Designing a minibinder for a DUF2087 protein

The target is a DUF2087 domain-containing protein from Zhihengliuella.

Target sequence: MSALDWRRLVAVLASQDQRTVFAHLLLGQDPGPALAEMKPKTRGKVRAALLASGVVEDDDGALTVRDGAFKEMLAASAPARREGIERFRNGRRIVQFPASPAERRELLEWVASEALEPGEQLDERGVNERLGEFHPDTALVRRYLVDHDLLRRSPDGSVYVRDAAN

Starting binder: SEEESKEILKNLRDLFREIMEKRPKKSSEQQKLMGELLLAIAYEALGPNAEPIIKILKEILSEEEFEEVMEEFEELIEEIEN

Modelled complex:
Amino acid sequence: MSALDWRRLVAVLASQDQRTVFAHLLLGQDPGPALAEMKPKTRGKVRAALLASGVVEDDDGALTVRDGAFKEMLAASAPARREGIERFRNGRRIVQFPASPAERRELLEWVASEALEPGEQLDERGVNERLGEFHPDTALVRRYLVDHDLLRRSPDGSVYVRDAAN
Amino acid sequence: SEEESKEILKNLRDLFREIMEKRPKKSSEQQKLMGELLLAIAYEALGPNAEPIIKILKEILSEEEFEEVMEEFEELIEEIEN
């Protein structure tokens, strides 16, 4: 039951001493020399902060980065991430396309899932009619969907298929 | 906030500079772990605006290393969301 919290991870980055030890751990290096240079109180605080992060563990006195910890953090946040793209839309209408390619792909995945059925085949007019409630420039949205492989266009352009295989 | 995001980016940049200075030459395991860390932070701390993190990666990593990290990111997202 991992309660990984990005705020605790970011807190590790707040001090130079914590960053230095964390860098050693990320590289698989012994942080002992760096810890030994610290005053005992500081060393204790650094160790406690690293352990509280959720990505560092104490293995018989040795600090290590937990295998898979960052994947677990990403997995725990996936539902919140999908809700995060709602700032780029109002209901079913896109209000802003994200500048980030990753966020733009995520928004477009939502559009495809809402506008089309898996494996559905439509001509260009049919696709545009489905996309119209999401954005007035349906040609732009259709092009984005094809460019991101969320919609596949036949060689002659007569048929579009939603690529729902995942 | 904007100021909070700038501080996080500065601290992250300092961390990755230190990692690159200390790392053994050419280690794919450290590159993978670093990419996962950076992407986790981008997903959670900066929210939908991951562009500044991508810029940091481009400043610190070689072109080949950057491509490897971006491939890892795409695989991780697909794995998690599917």

All structures and binding outcomes here are predictions, untested by experiment.

1. Q: In the binder's first helix, Asn11 touches target Leu13 and hydrogen-bonds to Arg19. In its second, Leu37 meets target Leu9, Phe22, Leu26 and Phe70. What do Asn11Glu and Leu37Asn do?

A: The candidate underperforms the starting design in silico and is dropped. It cannot be placed reliably on the target. A polar amide probably suits that oily patch poorly, though either swap could be responsible.

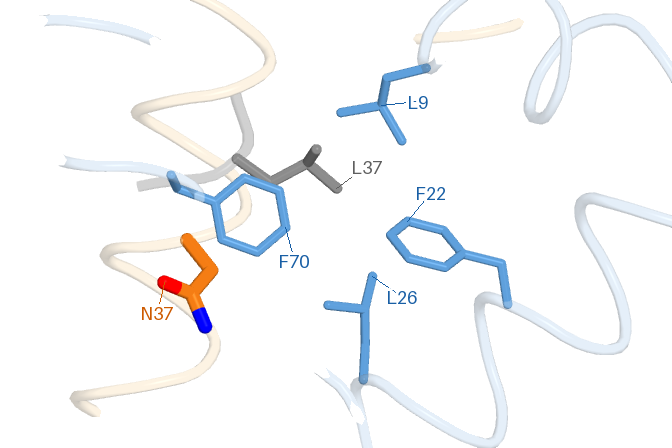
Leu37Asn with target Leu9, Phe22, Leu26 and Phe70, showing the old side chain in gray, the new in orange and target residues in blue. Dashes in these pictures mark polar contacts in a single prediction; some don't hold up in repeat predictions, and the text doesn't count them.

2. Q: Binder Leu15 lies against target Arg19, Phe22 and Ala23, while binder Glu44 touches Trp6 and Met73 and hydrogen-bonds to Ser77. How do Leu15Lys and Glu44Arg fare?

A: Predicted binding is weaker, so the starting design stays. No dependable complex emerges, perhaps because both swaps bring positive charge to largely nonpolar surfaces near target arginines.

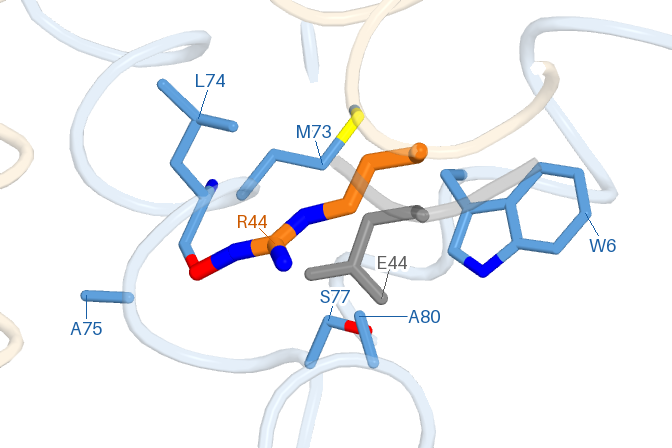
Glu44Arg with target Trp6, Met73 and Ser77 among the residues drawn.

3. Q: Ile80, in the binder's fourth helix, rests on target Leu74 and Ala75. Does Ile80Leu matter?

A: Predicted affinity is about unchanged, and the swap is not kept. Leucine touches the same residues, suggesting that either hydrophobic shape serves.

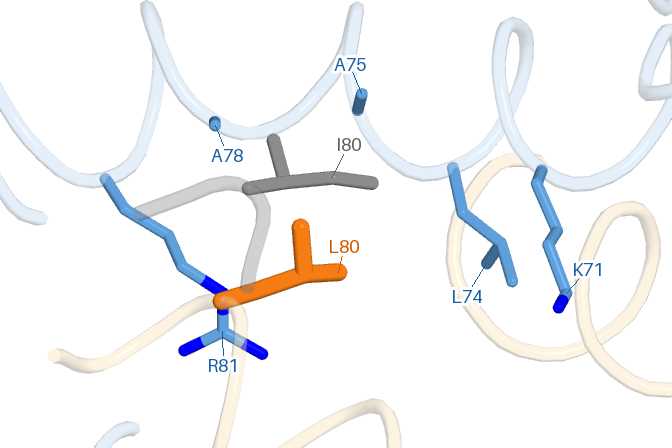
Ile80Leu with target Leu74, Ala75 and nearby residues.

4. Q: Near Leu15, binder Glu18 hydrogen-bonds to target Gln16 and Thr20, and the binder's loop residue Arg23 touches Leu27. What follows from Leu15Phe, Glu18Phe and Arg23Phe?

A: Predicted affinity rises, and all three swaps are carried forward. Phe15 adds target Leu13 and Leu26 to its contacts, Phe18 lies on Thr20 and Ala23, and Phe23 spans His24, Leu27 and Gln29. Together, the rings probably bury enough surface to outweigh the hydrogen bonds lost from Glu18 and Asn11.

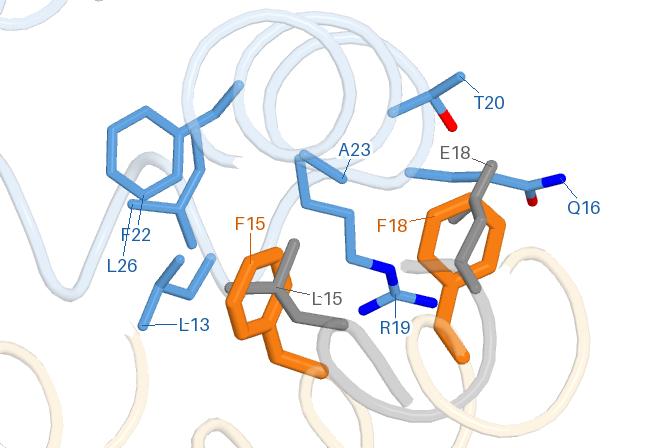
Leu15Phe and Glu18Phe with target Leu13, Arg19, Thr20, Phe22, Ala23 and Leu26 among those drawn.

5. Q: Binder Leu37 now touches target Leu9 and Phe70, Ala40 faces Phe70, Met73 and Leu74, and Ile80 meets Leu74 and Ala75. What about Leu37Trp, Ala40Val and Ile80Glu?

A: This candidate is predicted to bind more weakly than the best design so far and is set aside. Its placement is uncertain. The larger side chains may crowd the interface, or glutamate may sit badly on a nonpolar surface.

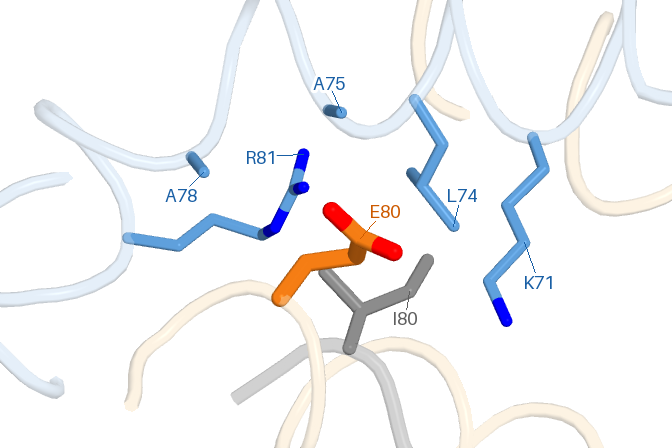
Ile80Glu with target Leu74, Ala75 and their neighbours.

6. Q: What does Ala40Thr do alone, at the binder position facing target Phe70, Met73 and Leu74?

A: Predicted affinity increases greatly, and the swap is kept. The binder shifts, with Thr40 against target Met73 and Leu74, and binder Asn11 regains its hydrogen bond to target Arg19. The slightly larger side chain may seat the helices better, but the contacts do not explain so large a gain.

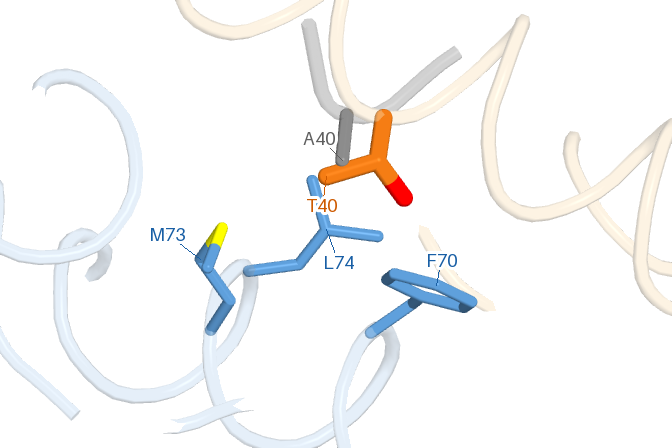
Ala40Thr with target Phe70, Met73 and Leu74, the old binder overlaid on the new pose.

7. Q: Binder Asn11 touches target Leu13 and Ala14 and bonds to Arg19, while Glu79 in the fourth helix has no consistent partner. How do Asn11Phe and Glu79Met perform?

A: Predicted binding is much weaker, and both are discarded. Phe11 keeps only target Ala14, and Met79 reaches Ala78. Binder Ile8 and Leu12 lose their contacts with target Val10 and Leu13, so the ring may be propping the first helix away.

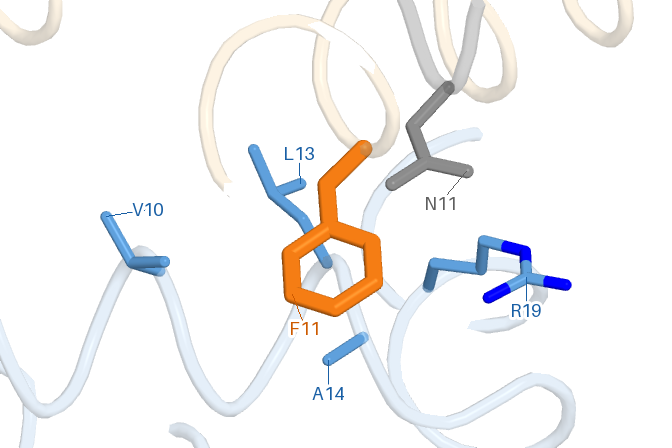
Asn11Phe with target Val10, Leu13, Ala14 and Arg19.

8. Q: Binder Leu37 meets target Leu9, Phe22 and Phe70, Tyr43 lies on Leu74 and Arg81, and Glu79 has no lasting contact. What comes of Leu37Asn, Tyr43Gln and Glu79Leu?

A: The candidate underperforms badly in silico and goes no further. As with the earlier Asn37 candidate, no trustworthy complex appears. Lost hydrophobic contact is a plausible cause, though the swaps cannot be separated.

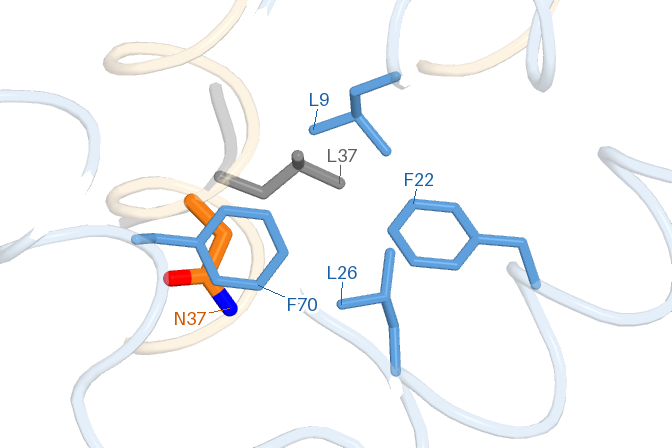
Leu37Asn with target Leu9, Phe22, Leu26 and Phe70.

9. Q: Binder Glu44 touches target Trp6 and Leu74, hydrogen-bonds to Ser77 and forms a salt bridge with Arg81. Gly47, in a binder loop, has no regular partner. What is the effect of Glu44Ile and Gly47Pro?

A: The candidate is predicted to bind more tightly and becomes the best design so far. Ile44 nestles among target Trp6, Met73, Leu74 and Ser77, and binder Leu76 and Ile77 gain contact with target Leu74. Nonpolar burial may be worth more here than glutamate's polar bonds. Pro47 makes no consistent contact but could stiffen the loop.

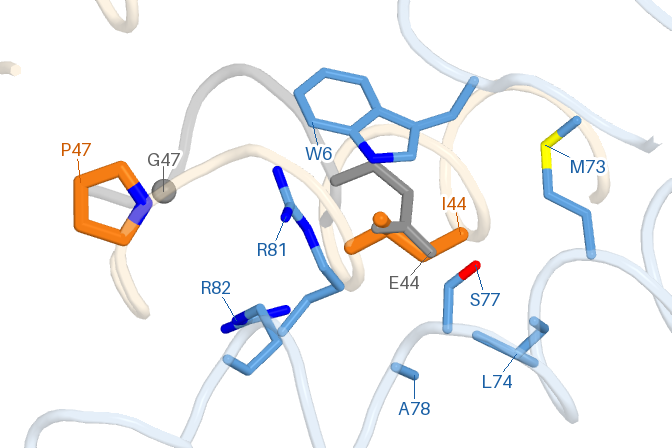
Glu44Ile and Gly47Pro with target Trp6, Met73, Leu74, Ser77, Ala78, Arg81 and Arg82.

10. Q: Binder Glu36, Ala45 and Phe73 touch target Phe70, Trp6 and Leu74, respectively. Where do Glu36Asp, Ala45Ser and Phe73Pro lead?

A: Predicted affinity falls sharply, and none is retained. The binding arrangement is unresolved. Proline, lacking a backbone hydrogen-bond donor, may disrupt the fourth helix, and the other swaps may contribute.

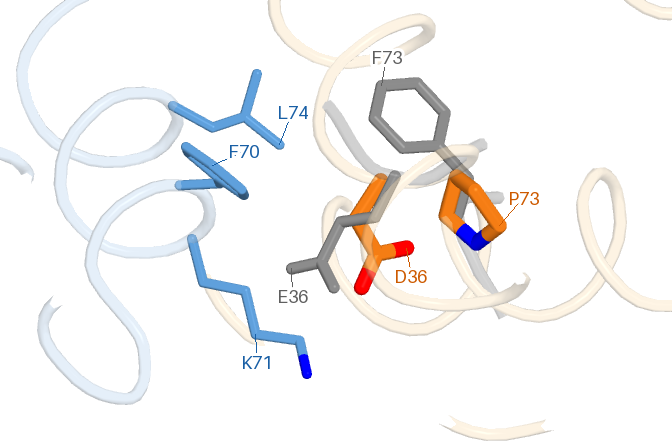
Glu36Asp and Phe73Pro with target Phe70, Lys71 and Leu74, the variant overlaid on the earlier design's pose.

11. Q: Glu4, in the binder's first helix, forms a salt bridge with target Arg7. In the binder's loops, Lys26 touches target Leu27 and Leu46 grazes Arg82. What happens with Glu4Met, Lys26Ile and Leu46Phe?

A: Predicted affinity decreases, so the swaps are left behind. The binder shifts, Met4 and Ile26 only brush their old partners, and Phe46 finds none. The salt bridge seems to be lost with little nonpolar contact in return.

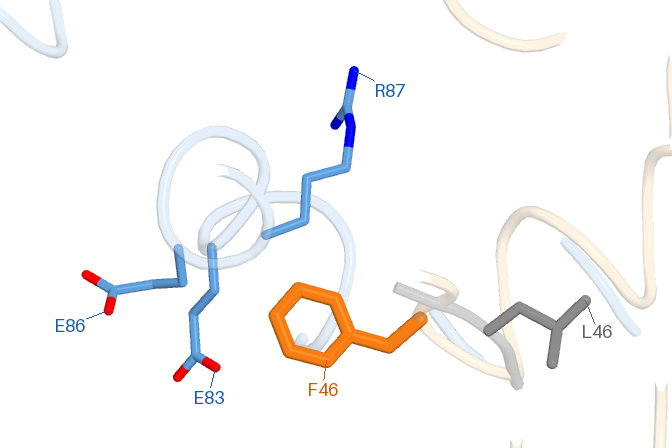
Leu46Phe with target Glu83, Glu86 and Arg87, the old binder overlaid on the new pose.

12. Q: Ala45, late in the binder's second helix, sits against target Trp6. How does Ala45Lys compare?

A: It underperforms in silico, and alanine stays. Lys45 still touches Trp6, but binder Glu4 loses its bridge to target Arg7 and Ile44 leaves target Leu74. The long, charged side chain probably disturbs the fit nearby.

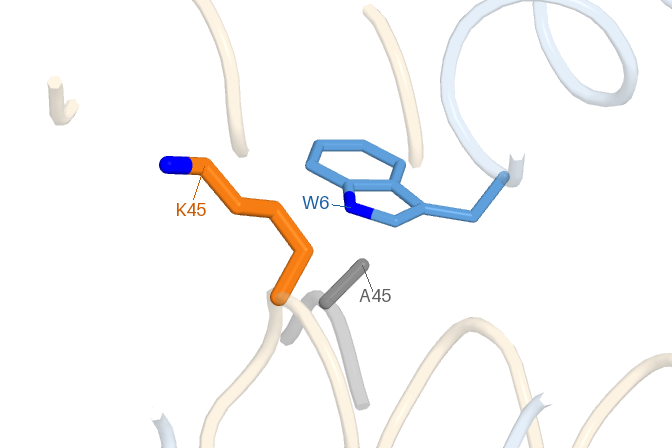
Ala45Lys with target Trp6.

13. Q: Binder Asn11 now touches target Ala14, and Leu37 touches Phe70. Binder Tyr43 meets target Leu74, Ala78 and Arg82, with a backbone hydrogen bond to the last. What do Asn11Ala, Leu37Met and Tyr43His bring?

A: Predicted binding is stronger, and all three are adopted. Met37 reaches target Leu9, Leu13, Phe22, Leu26 and Phe70, suggesting that a flexible nonpolar chain fits this patch well. His43 keeps Leu74 and hydrogen-bonds to target Arg81, while Ala11 keeps Ala14. The credit cannot be divided among them.

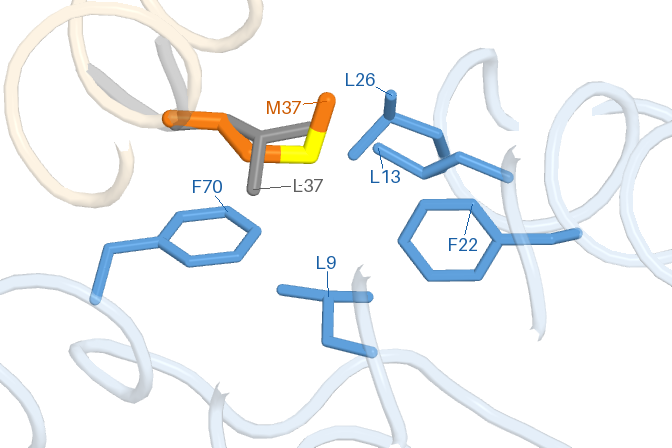
Leu37Met with target Leu9, Leu13, Phe22, Leu26 and Phe70.

14. Q: Binder Asp14 skims target Arg19, Lys26 touches Leu27, and His43 contacts Leu74 and bonds to Arg81. What results from Asp14Gln, Lys26Val and His43Leu?

A: Predicted affinity falls, leaving the best design so far in place. Gln14 brushes target Ala14 and Arg19, Val26 keeps Leu27, and Leu43 keeps only Leu74. The missing Arg81 bond may matter, as may binder Ile77 and Ile80 coming off target Leu74.

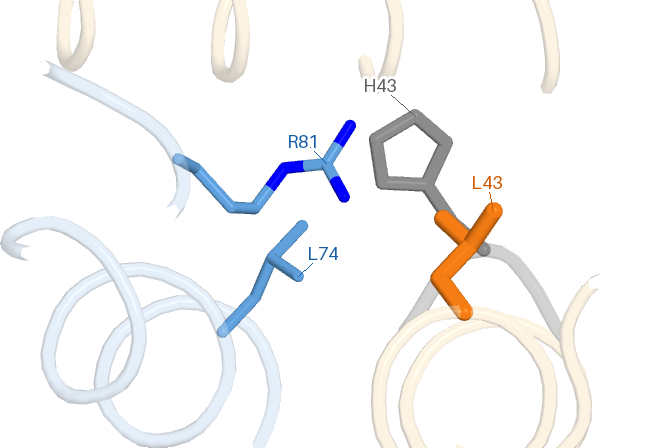
His43Leu with target Leu74 and Arg81.

15. Q: Binder Ile44 touches target Trp6, Met73, Leu74 and Ser77, and binder Phe73 meets Leu74. Binder Glu81 forms a salt bridge with target Arg81 and a backbone hydrogen bond with Arg82. How do Ile44Val, Phe73Pro and Glu81Asp do?

A: The candidate is predicted to bind more weakly and is not kept. Val44 loses target Met73 and Leu74, while Pro73 and Asp81 have no stable partners. The shorter side chains probably fall short of the target, and proline may distort its helix.

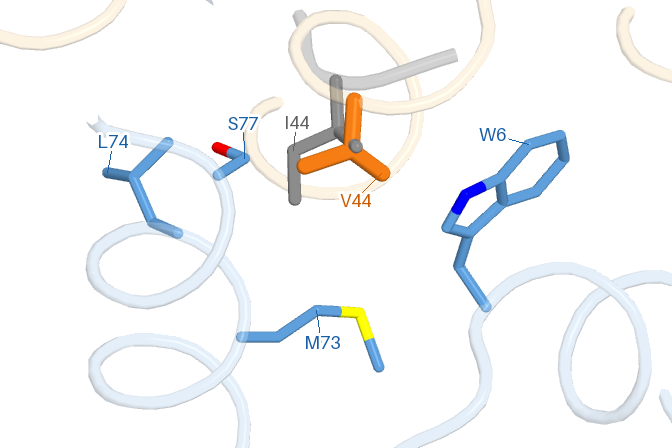
Ile44Val with target Trp6, Met73, Leu74 and Ser77, the old binder overlaid on the new pose.

The best design overall is candidate 13, which has a confidently modelled interface and far stronger predicted binding than the start. It carries Asn11Ala, Leu15Phe, Glu18Phe, Arg23Phe, Leu37Met, Ala40Thr, Tyr43His, Glu44Ile and Gly47Pro.

Final binder: SEEESKEILKALRDFFRFIMEKFPKKSSEQQKLMGEMLLTIAHIALPPNAEPIIKILKEILSEEEFEEVMEEFEELIEEIEN

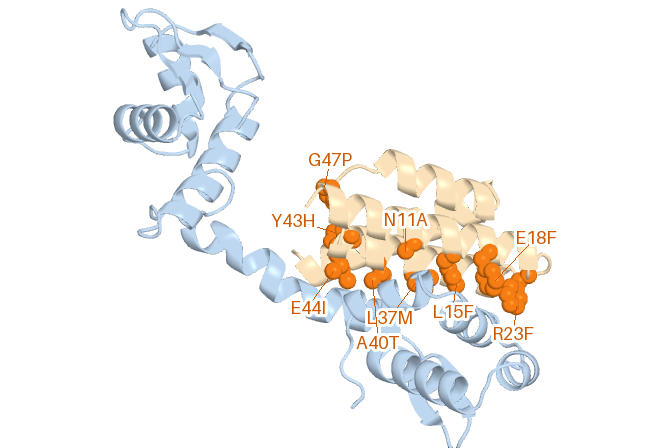
The final complex, with the target pale blue, the binder pale orange and side chains changed from the start as orange spheres.

The predictions favor close nonpolar coverage of this target's helices. That means aromatic rings at binder positions 15, 18 and 23, along target Leu13 to Gln29, and flexible methionine at 37, in the patch around target Phe22 and Phe70. Threonine at 40, the one gain traced to a single swap, and isoleucine at 44 cover target Met73 and Leu74. Binder Phe73, Leu76, Ile77 and Ile80 also gather around Leu74. At the edges, binder Glu4 pairs with target Arg7, and His43 and Glu81 with target Arg81.

The predictions also favor small residues at binder positions 11 and 45, and argue against lysine at 45. More tentatively, since these swaps came in groups, they argue against asparagine or tryptophan at 37, positive charge at 15 or 44, glutamate at 80, proline at 73, and shortening Ile44 or Glu81.